# Tuning a minibinder against immunity protein Imm6

The target is immunity protein Imm6 from Eubacteriales, possibly a single domain of it.

Target sequence: MEFINNITIRARVAFYLAVAQKAFEGLSENDQGYLQADEALKQCWNWLKGKNISGDELCEYLENERDTGLMVYSSFVQGDPVKEPIWITIITALMYTIWQAYQIENEKYLPESIEQVDEGTIDILIEYAKKCANYDEHWIKLLENYLLEKYRTTNMNEVGIAILKDEIMGIR

Starting minibinder sequence: MDPDEWMRKVWITFIKKYLKRLEERMEELSSASGEDFSKNQEEYNETLAQYEYFKKLLEELEQ

A model of the two together, with the target as the first chain:
């Protein structure tokens, strides 16, 4: 189901971040990169609520010269059936947020890491989210319906209004 | 595209860039004897270990 074609840009990002936030609950402070993942998600939610954060600033959470980006930590868990899907879900959501930030900024020079992102990336997100122990298909369906009712658009390029984390993560 | 293939390409892209960054760092540490020889040598060895780990990972992804 491709409901994302009918909701605003910010609502699409909210979906990715909500799914990633649920996956993040499978990590603890003992996981290498936990604090970095937590901060990356916080800054993506801040971007979504209208904070002036650039695609470049968000991209620093994915990869940077100090080796504290999520791409490094995800590489350490390749092949781990419990942790790998969690990290892929989180980095996919971060990558999508960065991609949309660059799109809104009309940025011509996408980092090579972001070039593979498109609206079909939703299938990547869901495939890996399903592998996480806390995946809740019923809650995901409620979220889809909520976003489609509140943030519906006929123009996929509509940015939409700001969206708060507590609104999204609190749906029932 | 197959989600595993998509993710494999994402990792290959990152690791190639990261290996180049690690190479540049190693050259900086070996050519600029800045502050402390022992400190630079220790950091160089740590960087080399990271480089070897990711180089092997890249080879496995590209096999």
């Amino acid at each position: 189901m491709e409901f994302i074609n009918n909701i605003t840009i910010r609502a699409r990002v909210a979906f990715y971040l909500a799914v990633a936030q649920k996956a993040f609950e499978g990590l603890s402070e003992n996981d290498q990169g936990y604090l970095q993942a937590d901060e990356a998600l916080k800054q993506c939610w801040n971007w979504l609520k209208g904070k002036n954060i650039s695609g470049d600033e968000l991209c620093e959470y994915l990869e940077n010269e100090r080796d504290t980006g999520l791409m490094v930590y995800s590489s350490f868990v390749q092949g781990d059936p419990v942790k790998e899907p969690i990290w892929i879900t989180i980095i996919t959501a971060l990558m999508y947020t960065i991609w949309q930030a660059y799109q809104i900024e009309n940025e011509k020079y996408l980092p090579e890491s972001i070039e593979q992102v498109d609206e079909g990336t939703i299938d990547i997100l869901i495939e890996y989210a399903k592998k996480c122990a806390n995946y809740d298909e019923h809650w995901i369906k409620l979220l889809e319906n909520y976003l489609l009712e509140k943030y519906r658009t006929t123009n996929m390029n509509e940015v939409g209004i700001a969206i708060l984390k507590d609104e999204i993560m609190g749906i029932r | 595209m197959d989600p595993d293939e998509w993710m494999r390409k994402v990792w290959i892209t990152f690791i190639k860039k990261y290996l180049k960054r690690l190479e540049e760092r190693m050259e900086e540490l070996s050519s600029a004897s800045g502050e402390d020889f022992s400190k630079n040598q220790e950091e160089y060895n740590e960087t080399l270990a990271q480089y070897e780990y990711f180089k092997k990972l890249l080879e496995e992804l590209e096999q």

Every structure and every effect on binding described here comes from computation, not measurement.

## Pro3→His/Val10→Ala

This pair of mutations in the binder's first helix is predicted to diminish binding sharply. His3 keeps proline's contacts with the target's Ile124 and Glu127, reaches Asp123 and hydrogen-bonds to Glu127, although the binder's Asp4 now sits near that like-charged glutamate. Ala10 only grazes the target's Met71 and Met95, which valine nestles against. Lost hydrophobic packing is a plausible cause, but the two effects cannot be separated. The starting design remains the incumbent, the best design so far.

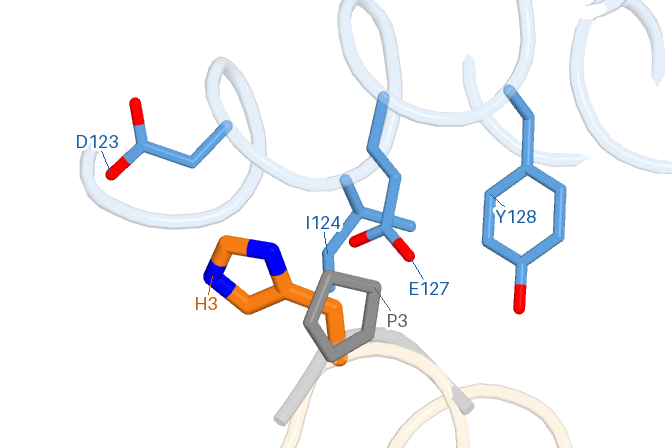
Pro3→His beside the target's Asp123, Ile124, Glu127 and Tyr128, with the old side chain in gray, the new one in orange and target residues in blue. Only one of the repeated predictions is pictured each time, with dashes for its possible hydrogen bonds; the text goes by what most predictions agree on, which may be fewer bonds.

## Phe54→Tyr

Adding a hydroxyl to this ring in the binder's second helix leaves the variant behind in the prediction. Phe54 rests against the target's Ser75 and Phe76, whereas Tyr54 trades that packing for a hydrogen bond to Ser75. The polar bond apparently does not repay the lost nonpolar contact, and phenylalanine stays.

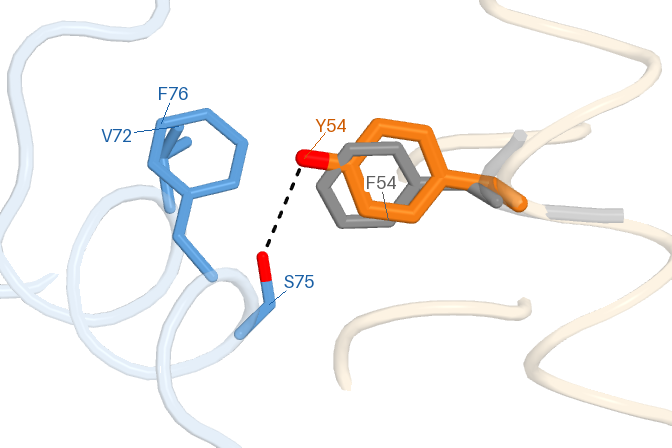
Phe54→Tyr with the target's Val72, Ser75 and Phe76.

## Arg21→Leu/Tyr53→Phe

Together these mutations are predicted to boost binding. In the first helix, Arg21 hardly reaches the target's loop residue Glu65, while Leu21 settles against it. In the second, Phe53 meets the target's Phe76 just as tyrosine does. Elsewhere, the binder's Val10 gains contact with Gln116, and its Tyr18 and Arg25 form hydrogen bonds to Asp67 and the Glu65 backbone, respectively. A closer fit along the loop may explain the gain, though neither mutation can be credited alone. Both carry forward in the new incumbent.

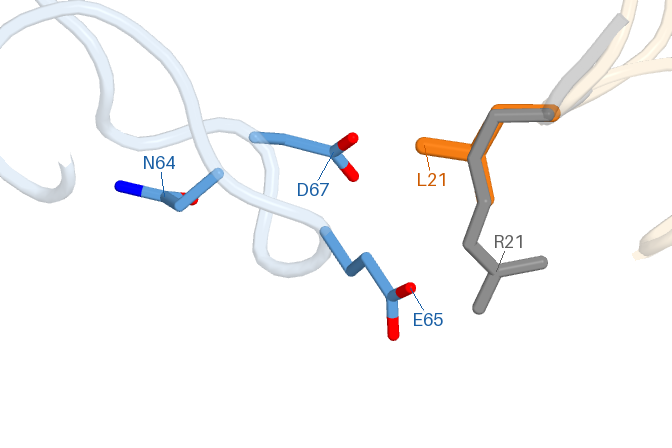
Arg21→Leu next to the target's Asn64, Glu65 and Asp67.

## Met7→Ile

Predicted binding holds steady with isoleucine at this first-helix position. Both side chains lean on the target's Ile88, suggesting that a branched hydrophobic group serves as well as a flexible one. With nothing gained, the incumbent keeps methionine.

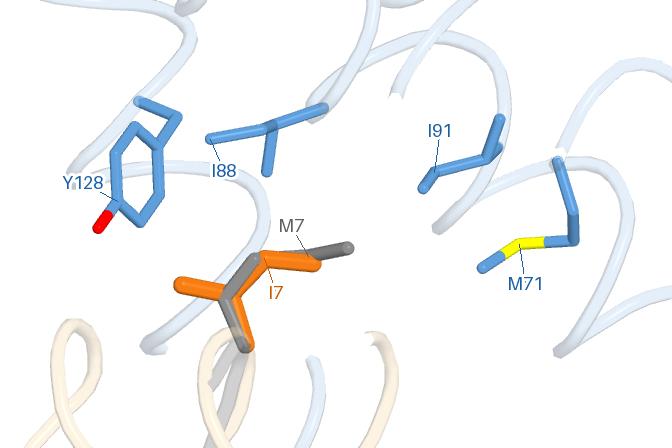
Met7→Ile among the target's Met71, Ile88, Ile91 and Tyr128.

## Met7→Ile/Leu57→Gln

This variant comes out level with the incumbent in the prediction. Ile7 again contacts the target's Ile88. In the second helix, Leu57 lies against the target's Ser75 and Gln78; Gln57 still touches Ser75 and hydrogen-bonds to its backbone and to Gln78. The binder's Pro3 also picks up Tyr128. The polar patch facing position 57 seems to accept either chemistry, and neither mutation is retained.

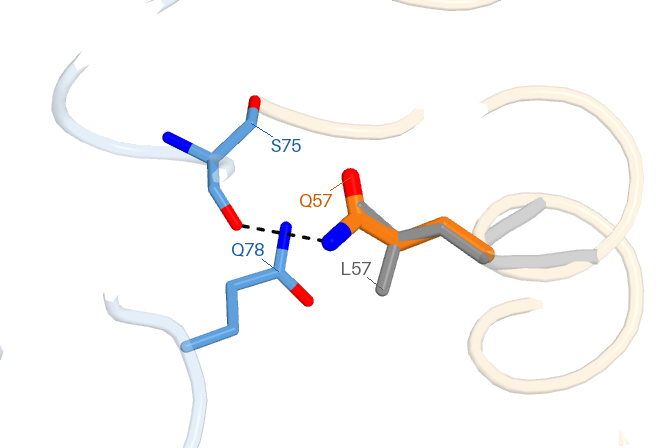
Leu57→Gln with the target's Ser75 and Gln78.

## Trp11→Phe

A smaller ring in the first helix makes no appreciable difference to predicted binding. Trp11 hydrogen-bonds to the target's Ser74 and contacts Ser74, Gln78, Glu84 and Ile88. Phe11 cannot form that bond and instead fits against Met71, Ser74 and Ile91. Meanwhile the binder's Trp6 gains Val117, and its Val10 loses Gln116. New hydrophobic contacts may offset what is surrendered. Tryptophan stays.

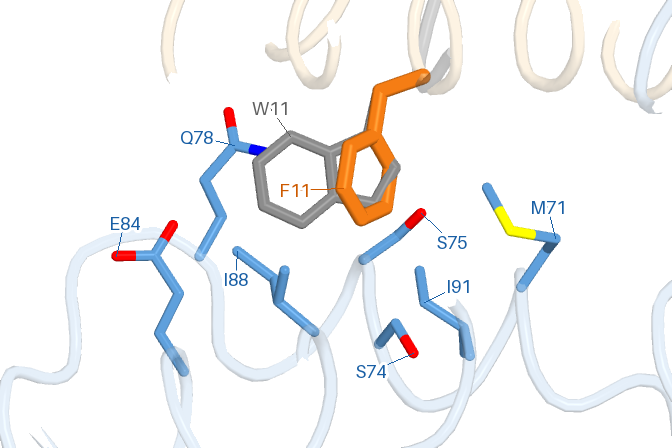
Trp11→Phe amid the target's Met71, Ser74, Ser75, Gln78, Glu84, Ile88 and Ile91.

## Arg25→Glu

Reversing this first-helix charge leaves the prediction essentially unchanged. Arg25 hydrogen-bonds to the backbone of the target's Glu65 and forms a salt bridge with Asp67, while Glu25 has no lasting contact. The lost bonds do not account for a tie, though polar pairs often add little when water competes for them. The incumbent keeps arginine.

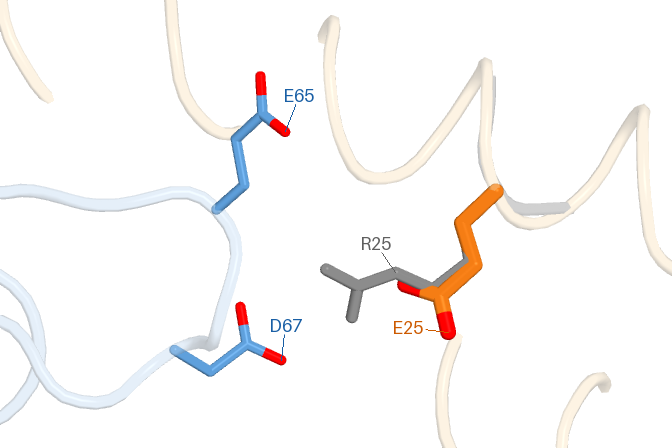
Arg25→Glu near the target's Glu65 and Asp67.

## Lys9→His/Val10→Asn

These neighboring first-helix mutations are predicted to diminish binding. His9 contacts the target's Gln116, where lysine has no stable partner. Asn10, however, only brushes Met71, Met95, Ser113 and Gln116, and the binder's Trp6 loses Gln116 and Thr121. Its Pro3 gains Tyr128 and its Asp4 a salt bridge to Lys131. As with alanine, the likely cost is poorer packing at position 10, although neither replacement is tested alone. The pair is dropped.

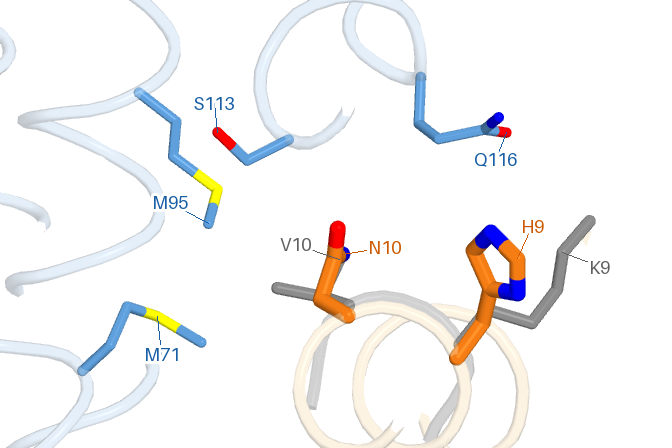
Val10→Asn and Lys9→His with the target's Met71, Met95, Ser113 and Gln116.

## Phe14→Ile

With isoleucine here, the design falls far behind in the prediction. Phe14 projects from the first helix against the target's Glu63, Met71 and Val72. The variant cannot be placed reliably on the target, so its contacts are unknown. Hydrophobicity alone seems insufficient, and the site probably needs the ring's reach and flat shape. Phenylalanine remains.

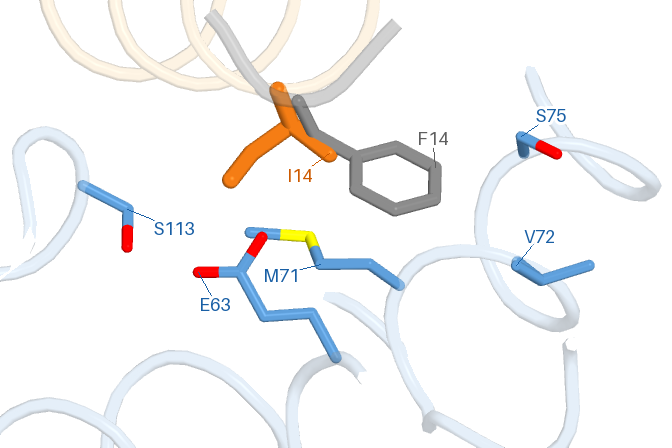
Phe14→Ile with the target's Glu63, Met71, Val72, Ser75 and Ser113.

## Pro3→Lys/Tyr18→Asn

A steep drop in binding is predicted for this first-helix pair. Lys3 keeps the target's Ile124 and Glu127 and adds Asp123. Asn18 preserves tyrosine's hydrogen bond to Asp67 but loses its packing against Asp67 and Val72. The binder's Arg25 also loses its salt bridge, and its Phe54 comes away from Ser75 and Phe76. The missing ring may unsettle this whole region, though replacing proline could contribute too. The incumbent stands.

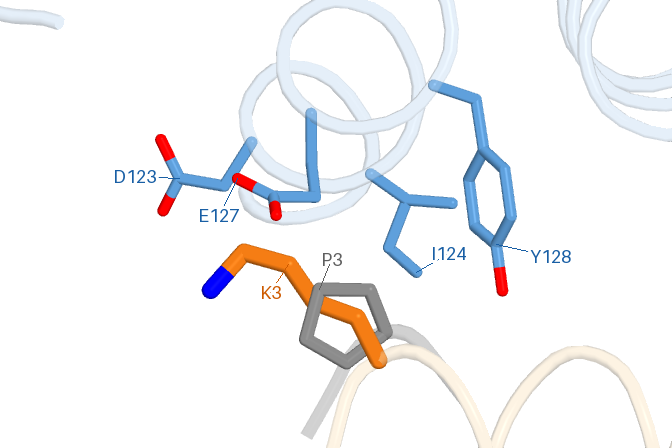
Pro3→Lys beside the target's Asp123, Ile124, Glu127 and Tyr128.

## Lys17→Arg/Leu61→Lys

The prediction puts this variant on a par with the incumbent. Arg17, in the first helix, maintains lysine's salt bridge to the target's Glu63. Near the end of the second, Lys61 hydrogen-bonds to Gln78, which leucine scarcely reaches. The binder's Trp6 gains a backbone hydrogen bond with Gln116 and its Met7 meets Tyr128, but its Val10 loses Gln116, Trp11 its bond to Ser74, and Leu57 its contact with Ser75. These shifts may cancel, and neither mutation is kept.

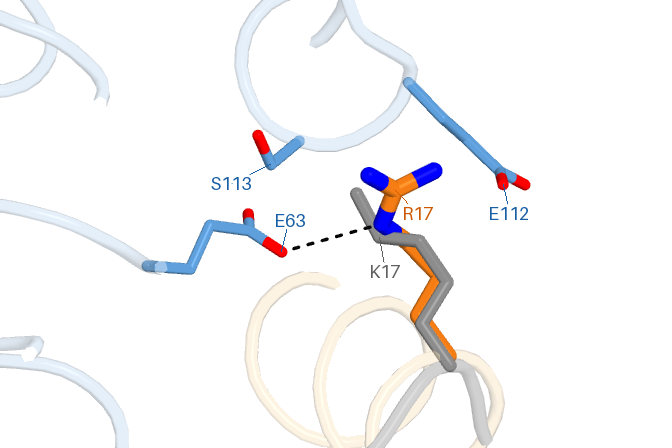
Lys17→Arg with the target's Glu63, Glu112 and Ser113.

## Phe54→Arg

Arginine at this second-helix position is predicted to diminish binding severely. Phenylalanine lies against the target's Ser75 and Phe76, but no trustworthy bound arrangement emerges for the variant. Taken with the tyrosine result, this suggests that the patch prefers a wholly nonpolar side chain. Phe54 is retained.

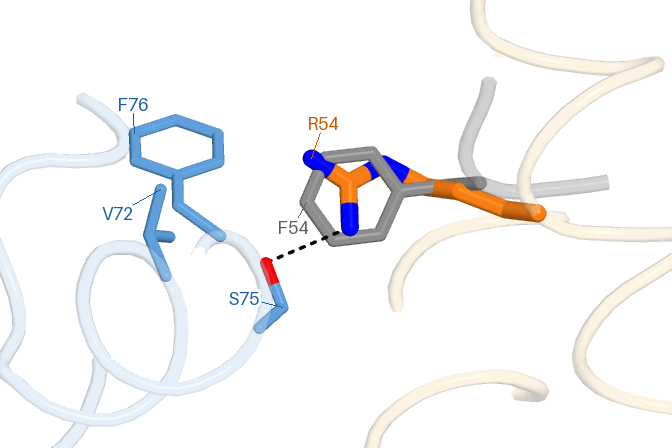
Phe54→Arg facing the target's Val72, Ser75 and Phe76.

## Glu52→Gln

Removing this charge from the second helix has a negligible predicted effect. Neither side chain makes persistent contact with the target, which probably explains the indifference. The incumbent is unchanged.

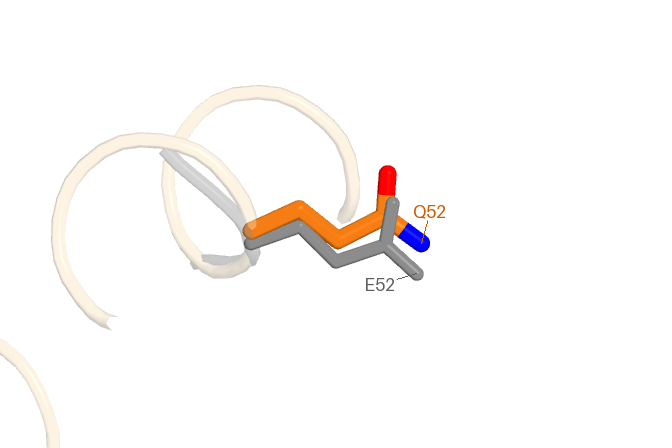
Glu52→Gln, with no target residue close enough to be drawn.

## Met7→Ala/Lys9→Arg

This first-helix combination comes out behind in the prediction. Ala7 touches the target's Tyr128 but gives up methionine's contact with Ile88, and Arg9 only skims Gln116. The binder's Trp6 and Val10 both lose contact with Gln116, while its Pro3 gains Tyr128, Asp4 a salt bridge to Lys131, and Thr13 a hydrogen bond to Gln116. Since isoleucine is tolerated at position 7, alanine may simply be too small, though Arg9 could share responsibility. Both are discarded.

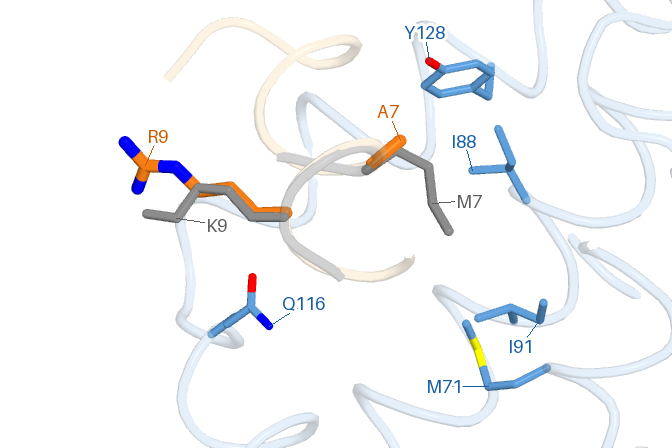
Met7→Ala and Lys9→Arg with the target's Met71, Ile88, Ile91, Gln116 and Tyr128.

## Asp4→Asn

Predicted binding stays about the same with this swap near the start of the first helix. Aspartate and asparagine both hydrogen-bond to the target's Tyr128, so the charge appears dispensable. Asp4 remains.

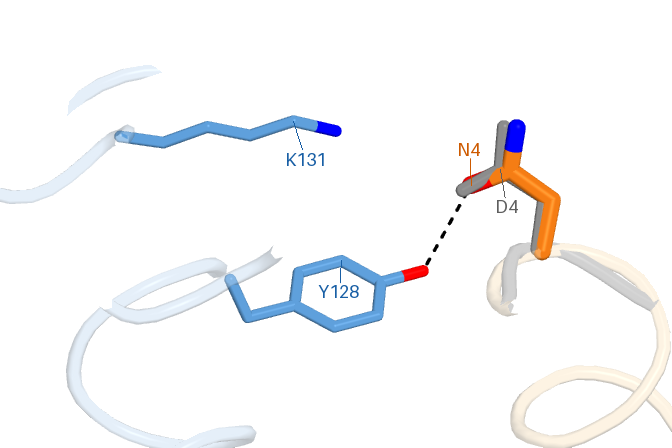
Asp4→Asn near the target's Tyr128 and Lys131.

## Tyr18→Met

Methionine at this first-helix site is predicted to diminish binding. It still touches the target's Asp67 but loses tyrosine's hydrogen bond there and its contact with Val72. The binder's Arg25 lets go of Glu65 and Asp67, and its Phe54 loses Ser75. Both asparagine and methionine forfeit Val72 and disturb Phe54, hinting that the tyrosine ring supports the surrounding interface. Tyrosine stays.

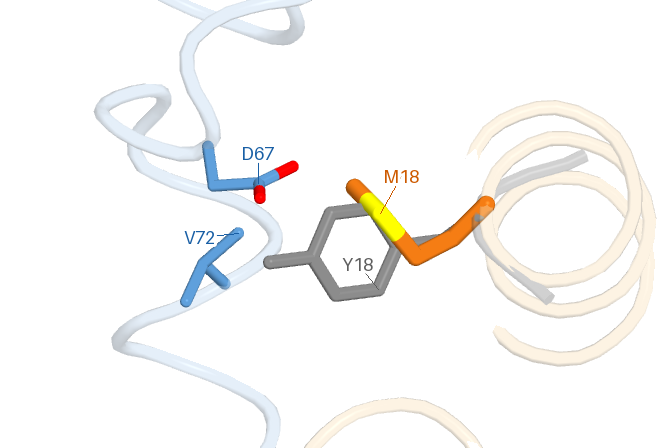
Tyr18→Met with the target's Asp67 and Val72.

## Gln50→Leu

Leucine at this second-helix position comes out ahead in the prediction. Gln50 makes only glancing contact with the target's Asp67, whereas Leu50 sits against Phe76, joining the binder's Phe53 and Phe54. Covering more of that aromatic ring with nonpolar surface is the likely benefit. This variant becomes the incumbent.

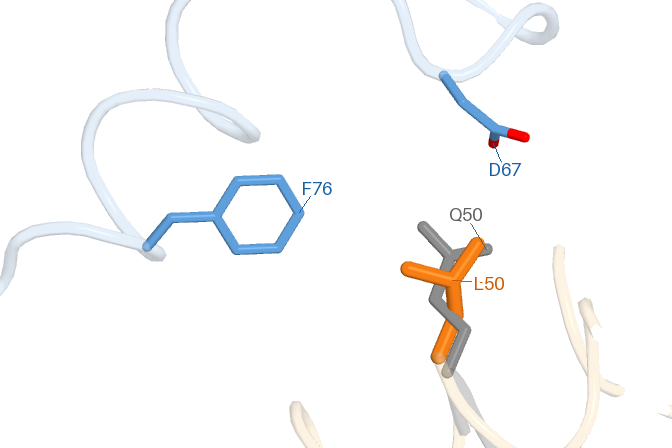
Gln50→Leu with the target's Asp67 and Phe76.

## Trp11→Leu/Phe14→Ile

Replacing both first-helix rings puts the variant far behind in the prediction. In the incumbent, Trp11 engages the target's Ser74, Gln78, Glu84 and Ile88, and Phe14 meets Glu63, Met71 and Val72. The variant's bound position is too uncertain to assign contacts. Phe14→Ile alone has a similar outcome, so little can be learned about Leu11. Neither mutation is adopted.

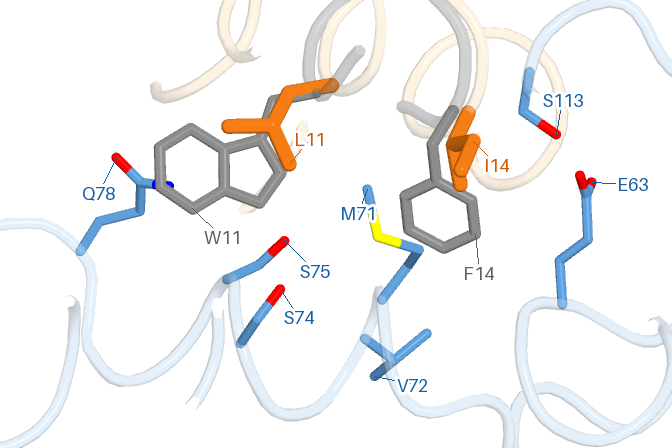
Trp11→Leu and Phe14→Ile with the target's Glu63, Met71, Val72, Ser74, Ser75, Gln78 and Ser113.

## The resulting design

The best design carries Arg21→Leu/Gln50→Leu/Tyr53→Phe. It comes out far ahead of the starting design in the prediction, and its interface is modelled with confidence.

Final sequence: MDPDEWMRKVWITFIKKYLKLLEERMEELSSASGEDFSKNQEEYNETLALYEFFKKLLEELEQ

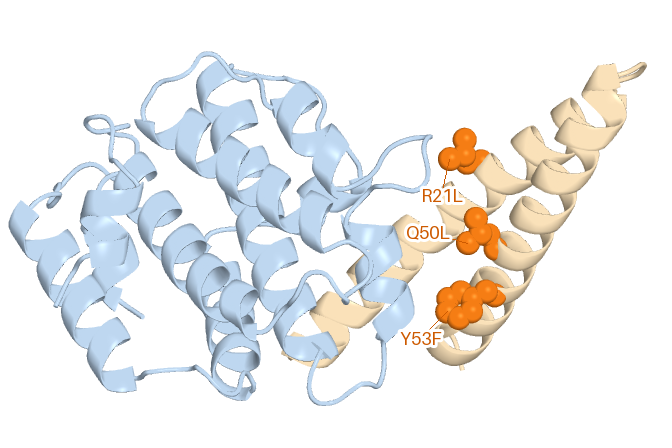
The whole final complex, with the target in pale blue, the binder in pale orange and the side chains that differ from the start as orange spheres.

## What Imm6 wants from a binder

The predictions favor close nonpolar packing from both binder helices. On the first, the clearest preferences are for Phe14 against the target's Met71 and Val72, and Tyr18 against Val72 with its hydroxyl available to Asp67. On the second, they favor Leu50 and Phe54 around the target's Phe76. Phe53 joins that cluster and Leu21 rests on the target's Glu65, though their benefit is seen only as a pair.

Along the first helix, position 11 accepts tryptophan or phenylalanine, and position 7 methionine or isoleucine. Pro3 and Val10 look worth keeping, with the caveat that each is only replaced alongside another mutation. Trp6 contacts the target's Met95, Gln116, Thr121 and Ile124, but its importance is untested.

There is more freedom at binder positions 4, 17, 25, 52, 57 and 61, where the polar and charged replacements tried leave predicted binding about level. The predictions argue against removing the rings at 14 and 18, putting polar or charged groups at 54 and, more tentatively, using alanine at 7 or 10 or asparagine at 10. Above all, they discourage giving up good hydrophobic packing in exchange for a hydrogen bond or salt bridge.